Refining a minibinder against a bacterial deaminase domain

A glutamate flanked by cysteines marks a pocket on the target, a bacterial CMP/dCMP-type deaminase domain-containing protein. A helical minibinder of 70 residues reaches into that pocket with a loop histidine, while its helices cover the surrounding surface. All structures here are computed rather than measured, as is every verdict on whether binding rises, falls or holds.

Target sequence: MEVINKFALNKEEQKFLSMARNVSCGTFSDRGHRIGCVIKCKNGDLFYGATNVRSRTIGSTCAERMALDQVFFHRNRHPELCVIVGRLPQTDWRRKWSDGEICSPCGVCLETFRQSAQILKLKDVDFLCSSFDGKKILRAKLSELFPTIR

Starting binder sequence: SRYEEAKRIFESFLYGIDDERYLARQLEEMVAADPDLQRFVDENREKLRMSHNPVSQLALSVYRHYEARQ

The predicted pose of the binder on its target:
Amino acid sequence: MEVINKFALNKEEQKFLSMARNVSCGTFSDRGHRIGCVIKCKNGDLFYGATNVRSRTIGSTCAERMALDQVFFHRNRHPELCVIVGRLPQTDWRRKWSDGEICSPCGVCLETFRQSAQILKLKDVDFLCSSFDGKKILRAKLSELFPTIR
Amino acid sequence: SRYEEAKRIFESFLYGIDDERYLARQLEEMVAADPDLQRFVDENREKLRMSHNPVSQLALSVYRHYEARQ
């Protein structure tokens, strides 16, 4: 896994980054979250999601899960690349955020992707996880994002 | 057992049924009590920090740590 800038991306990847940023405008949150996701499948299909923060218990959905649910709903079997752009509120009690910080998946989404990859018999899934300002991008595989203790 | 507690904490994130701050404090106690988890957190500080929910990512890691020891 490595941290890059957007000019290290090819034109298609830069397009997906821009799309994920635009999709983030669909985020439902009264706390300032903005997280968008685009999943590109092997056949070229694109699926989108934006975070919905509706309650502290049940009913909230991550951008990545919304997009992944669309993959399954449309019976696609090969999500290939997951692109995430986002930010959290600067005053979040968990930590301070800025638009220059990389936004990568939460533990729930990582587990959901791991189980989905097993169901679909995928070797791995590629990720691009971008800061909201687009200046820092994490290029990683799902297997590198899923922390293991050695 | 620590496995059962780790599983409960991560499942609480999956179902959204407990106060996240309470769960974070319980995770901190589990990590403080296990040198292997302390080392994991120290080695993966930046990876955890990049997550849009570092608490749930830590919960997953703690759960997998004890699951592997079953």

Each variant is made from the baseline, the best design so far, and compared with it. Mutations are always in the binder.

The first variant combines E20→I, L37→F, L60→E and R64→K. In the baseline, E20 meets target W93 and forms a salt bridge with R94, while L37 grazes target I149. L60 rests on target G107, E111 and F146, and R64 pairs with target E111 beside F146. Placed in the baseline, these mutations shift predicted binding unfavorably. No reliable pose emerges, but one plausible cause is that E60 brings a negative charge to a largely nonpolar patch next to target E111.

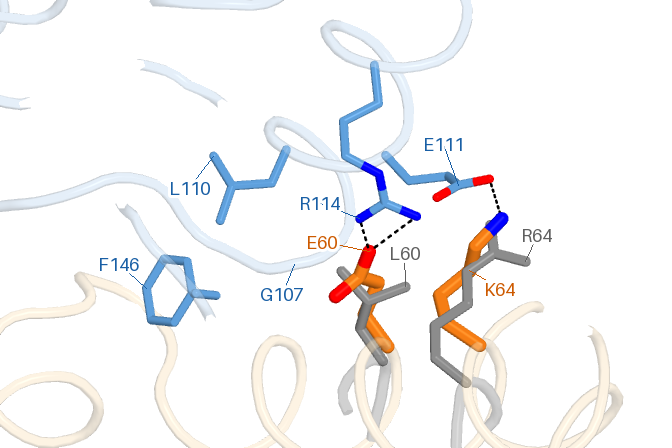
L60→E and R64→K near target G107, L110, E111, R114 and F146, with old side chains in gray, new ones in orange and target residues in blue. Here and below, any dashes link polar atoms that lie close in one sampled model; only those that persist from model to model count as bonds in the text.

Next come F10→I and S61→M. F10, on helix 1, lies against target G107 and E111, and S61, on helix 4, brushes target P147 and I149. With this pair, the binder is predicted to grip about the same, so the baseline stays. I10 has no lasting contact, whereas M61 settles on target P147. A loss at one position may offset a gain at the other.

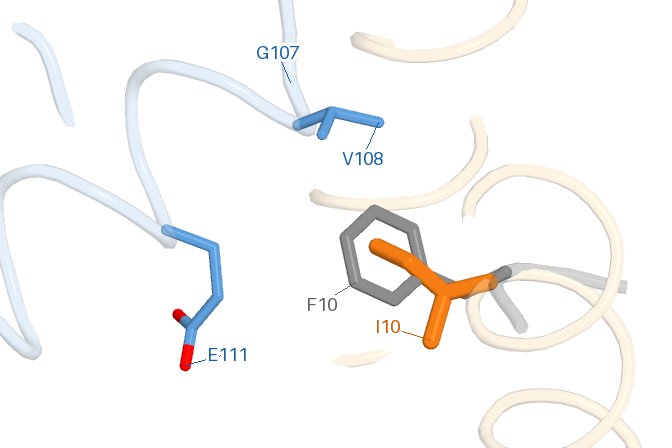
F10→I beside target G107, V108 and E111.

N53→L changes a loop residue that touches target C106, and R64→N removes the arginine that pairs with target E111. Once both are adopted, the binder is expected to bind far more loosely. The model cannot place it with confidence, so contacts do not reveal which mutation does the harm.

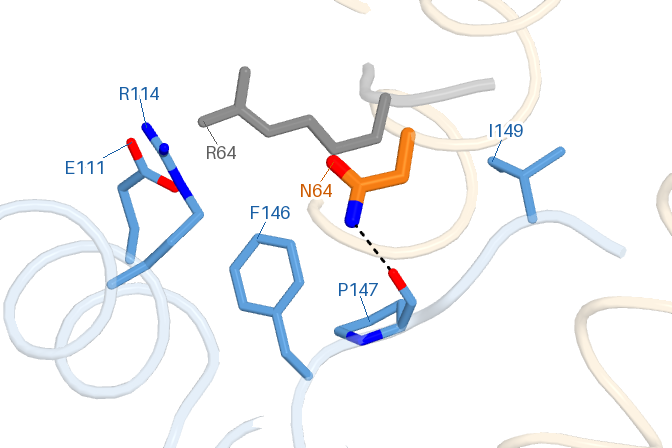
R64→N with target E111, R114, F146, P147 and I149.

F10→Y, alone, adds a hydroxyl to the ring lying on target G107 and E111. In the baseline, this mutation shifts computed binding unfavorably. The pose is uncertain, but a glycine lets a ring come close to the target's backbone, where a hydroxyl may find neither room nor a hydrogen-bond partner.

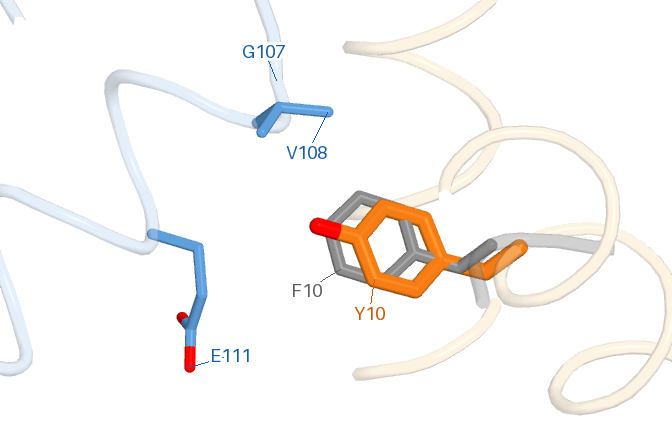
F10→Y beside target G107, V108 and E111.

S61→K and H65→N both alter helix 4, where S61 skims target P147 and I149, and H65 leans on that same isoleucine. With these mutations, the modelled grip is far worse. No dependable pose results. A lysine may be costly against these nonpolar residues, though its effect cannot be separated from the loss of the histidine ring.

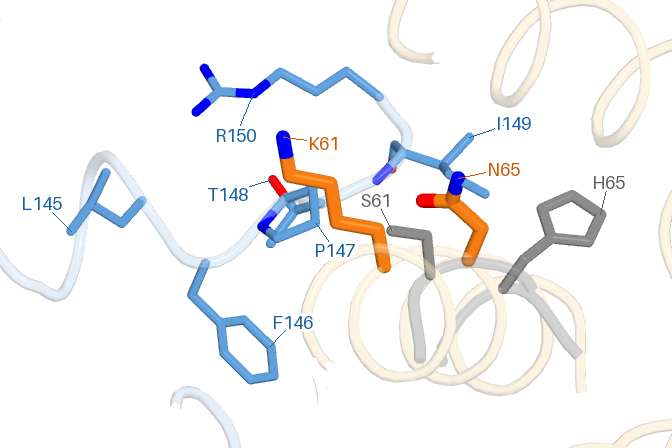
S61→K and H65→N, laid onto the earlier design's pose, near target L145 through R150.

H52→Y replaces the loop histidine in the pocket. H52 nestles among target I35, C62, L88, C103, P105 and C106, and hydrogen-bonds to target E64 and the backbones of S104 and C106. Once tyrosine is in place, the binder is predicted to bind as before, and the baseline keeps histidine. Y52 retains the bonds to target E64 and S104, loses the one to C106 and reaches W97. The pocket seems to accept either ring, perhaps because both offer the glutamate a hydrogen bond.

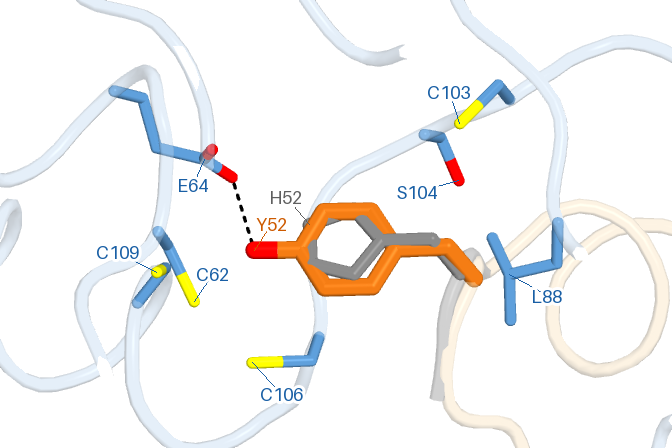
H52→Y among target C62, E64, L88, C103, S104, C106 and C109.

Another variant joins E20→V with S56→W. E20 contacts target W93 and R94, and S56 hydrogen-bonds to the backbone of target G107. Introduced into the baseline, the pair shifts predicted binding sharply for the worse, leaving no trustworthy pose. Tryptophan probably cannot fit where serine sits so close to the target's main chain, although losing the E20 salt bridge may also matter.

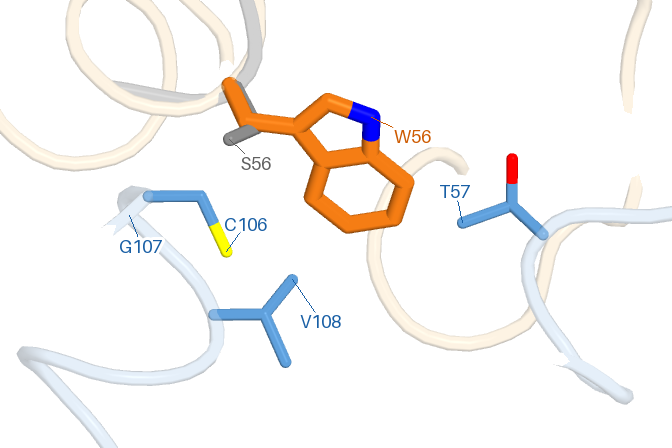
S56→W near target T57, C106, G107 and V108.

R21→P, M50→Q, L60→F and R64→E arrive together. R21 touches target W93, M50 lies against target I102 and L138, and L60 and R64 both meet target E111 and F146. With this set, the binder is expected to grip far worse, and its placement is unresolved. Several causes are possible: proline could disrupt helix 2, glutamine puts a polar group on a greasy patch, and glutamate could repel target E111.

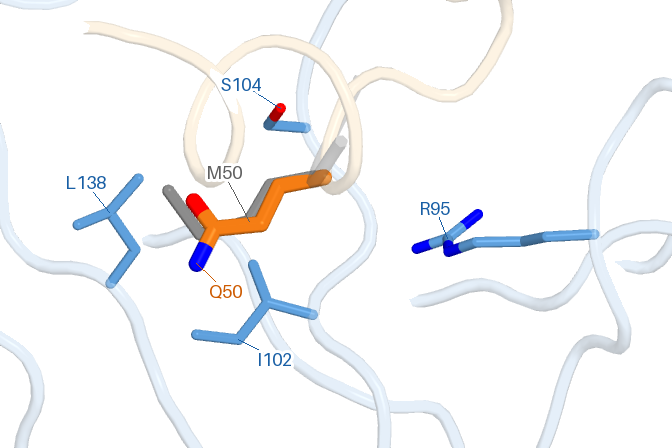
M50→Q with target R95, I102, S104 and L138.

The next set is I17→T, M50→L, Q57→H and H65→F. I17 has no stable contact, M50 sits on target I102 and L138, Q57 on target L110, and H65 on target I149. Once these are adopted, the binder is predicted to bind more tightly, and this variant becomes the baseline. L50 preserves the nonpolar contacts and backbone bonds to target S104, adding a backbone bond to R95. H57 reaches target P147 and hydrogen-bonds to the backbone of L145. Binder N44 and K47 also gain bonds to the target's backbone, while T17 and F65 make little or no contact. A better hold on the target's C-terminal stretch may explain the gain, but no single mutation can claim it.

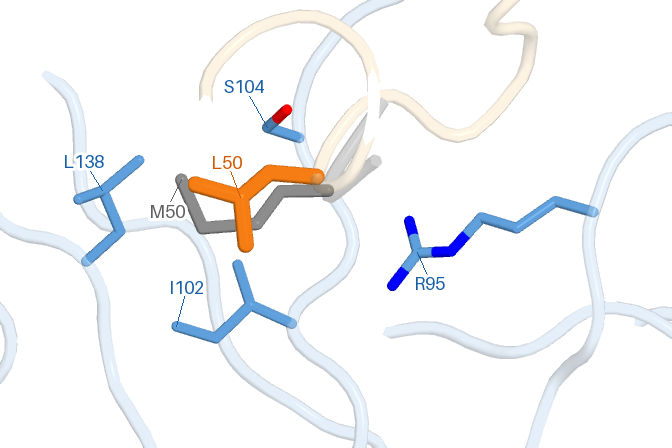
M50→L with target R95, I102, S104 and L138.

R21→M and R64→I exchange arginines for nonpolar residues. R21 rests on target W93. In this baseline, R64 touches target F146 near the like-charged R114, without its earlier salt bridge. With both mutations, the computed grip is about the same, and neither is kept. M21 still meets target W93 and I64 touches target F146 and I149, though binder H57 loses its bond to the target's backbone. Packing may matter more than positive charge at the mutated positions.

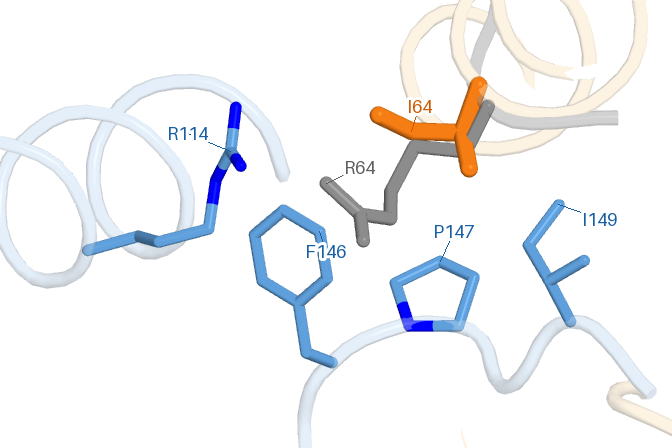
R64→I near target R114, F146, P147 and I149.

Now consider N44→S with S51→Y. N44 touches target P147 and bonds to the backbone of T148. S51, in the pocket-facing loop, bonds to target R95, S104 and the backbone of P105. With the pair adopted, modelled binding is far looser, and no convincing pose is found. Tyrosine may crowd the closely fitted loop, and serine at position 44 may be too short to keep the asparagine's bond.

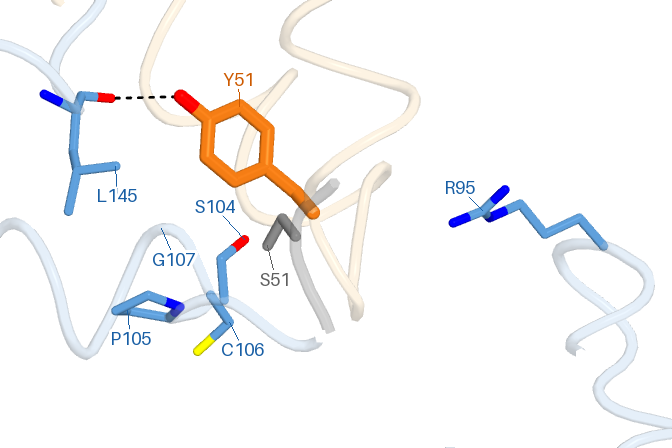
S51→Y among target R95, S104, P105, C106, G107 and L145.

F10→T and H57→T each trade a ring for threonine. F10 now covers target G107, V108 and E111, while H57 engages target L110, L145 and P147. Placed in the baseline, they cause a large unfavorable shift in predicted binding. T10 loses steady contact, and T57 bonds to the backbone of target G107 instead. Binder N44 and K47 lose bonds to the target's C-terminal stretch, and new contacts with target R56, T57 and I58 apparently fail to compensate. Threonine may lack the reach needed at either position.

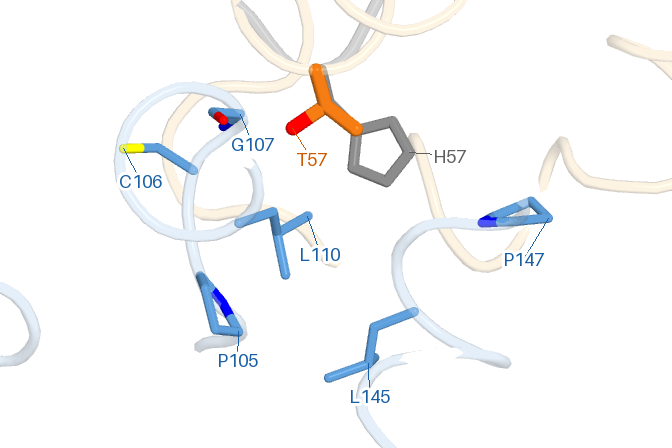
H57→T near target P105, C106, G107, L110, L145 and P147.

E11→D and L14→K lie on helix 1, where E11 has no persistent contact and L14 touches target V108. With them, the binder is predicted to grip better, and both enter the baseline. D11 still has no steady partner, and K14 still meets target V108, presumably through its hydrocarbon stem. Binder H52 regains a bond to the backbone of target C106, but the local contacts do not explain the improvement.

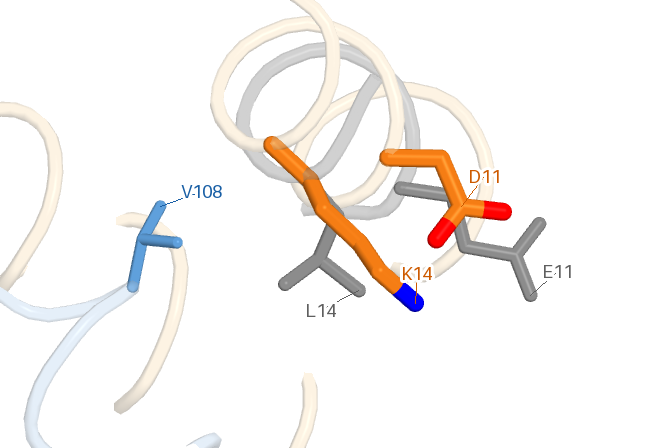
L14→K and E11→D with target V108.

K47→P, alone, changes a helix 3 lysine that lies along target E144 and L145 and hydrogen-bonds to target T148 and the backbones of E144 and F146. Once proline is adopted, the binder is expected to bind far more tightly, making this the new baseline. P47 gives up those bonds and fits against target M1 and L145. Nearby, binder E43 and N44 gain contacts with target R150, and binder E46 with target M1. A compact, rigid residue probably helps this part of the helix sit better, while a flexible lysine's bonds may barely repay the cost of ordering it and stripping away its water.

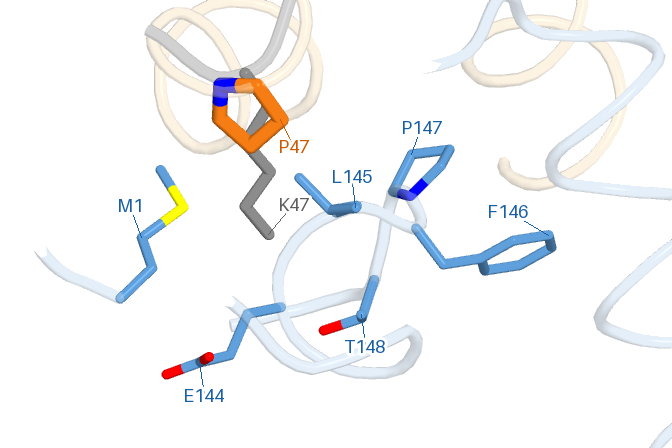
K47→P beside target M1 and E144 through T148.

R39→A, P47→K, H57→M and S61→V follow. R39 has no regular partner, P47 touches target M1 and L145, H57 bonds to the backbone of target L145, and S61 rests on target P147. In the baseline, this combination shifts computed binding unfavorably and is set aside. A39 stays out of steady contact, and M57 and V61 both touch target P147, but the histidine's bond is gone. K47 recovers bonds to the target's backbone, while the contacts with target M1 and R150 vanish. That mirrors the proline result and suggests the reversion contributes.

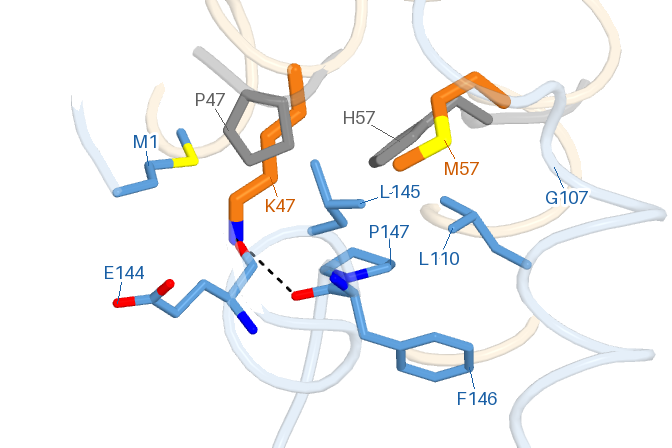
P47→K and H57→M near target M1, G107, L110 and E144 through P147.

L50→M and P54→Y flank the pocket-facing loop. L50 sits on target I102 and L138, and P54, at the start of helix 4, on target R94 and R95. With these mutations, the predicted grip is far worse. M50 keeps the nonpolar contacts and Y54 still touches target R94, but both positions lose target R95, as does binder S51. Contacts with target W93 and W97 also thin out. Tyrosine may unsettle the fit against this target loop, though the return to methionine could share the blame.

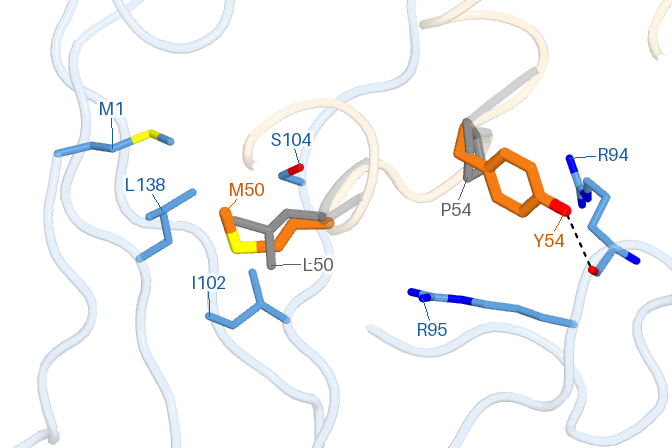
L50→M and P54→Y with target M1, R94, R95, I102, S104 and L138.

The best design overall carries E11→D, L14→K, I17→T, K47→P, M50→L, Q57→H and H65→F. It is predicted to bind far better than the starting design, with a confidently modelled interface.

Final binder sequence: SRYEEAKRIFDSFKYGTDDERYLARQLEEMVAADPDLQRFVDENREPLRLSHNPVSHLALSVYRFYEARQ

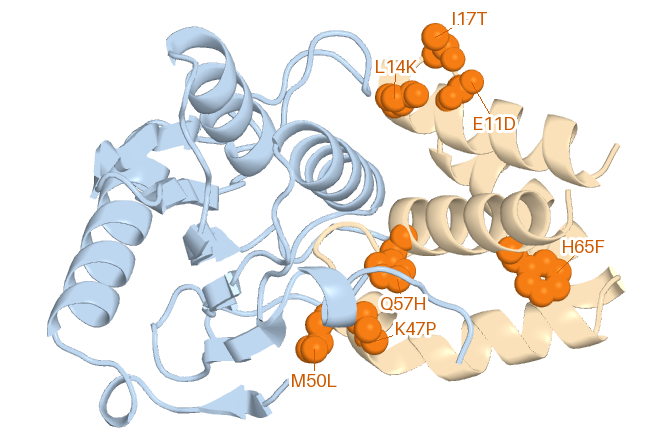
The final complex, with the target in pale blue, the binder in pale orange and side chains that differ from the start as orange spheres.

The predictions favor a binder anchored by positions 50 to 52: a nonpolar side chain such as leucine against target I102 and L138, a small serine next to it, and histidine or tyrosine in the pocket, bonded to target E64. Backbone bonds to target R95 and S104 hold this segment in place. Along the target's C-terminal stretch, they favor proline at binder position 47, the clearest single gain, supported by the hydrogen bonds of binder N44 and H57. Over target G107, they favor phenylalanine at position 10, with serine at 56 and leucine at 60 retained. Binder positions 21 and 64 tolerate nonpolar replacements that preserve packing.

The predictions argue against tyrosine at binder position 10 and prefer proline to lysine at 47. Less certainly, because these mutations are only tested alongside others, they discourage bulky aromatics at 51, 54 and 56, threonine at 10 and 57, proline at 21, a polar side chain at 50, and charge at 60 or 61.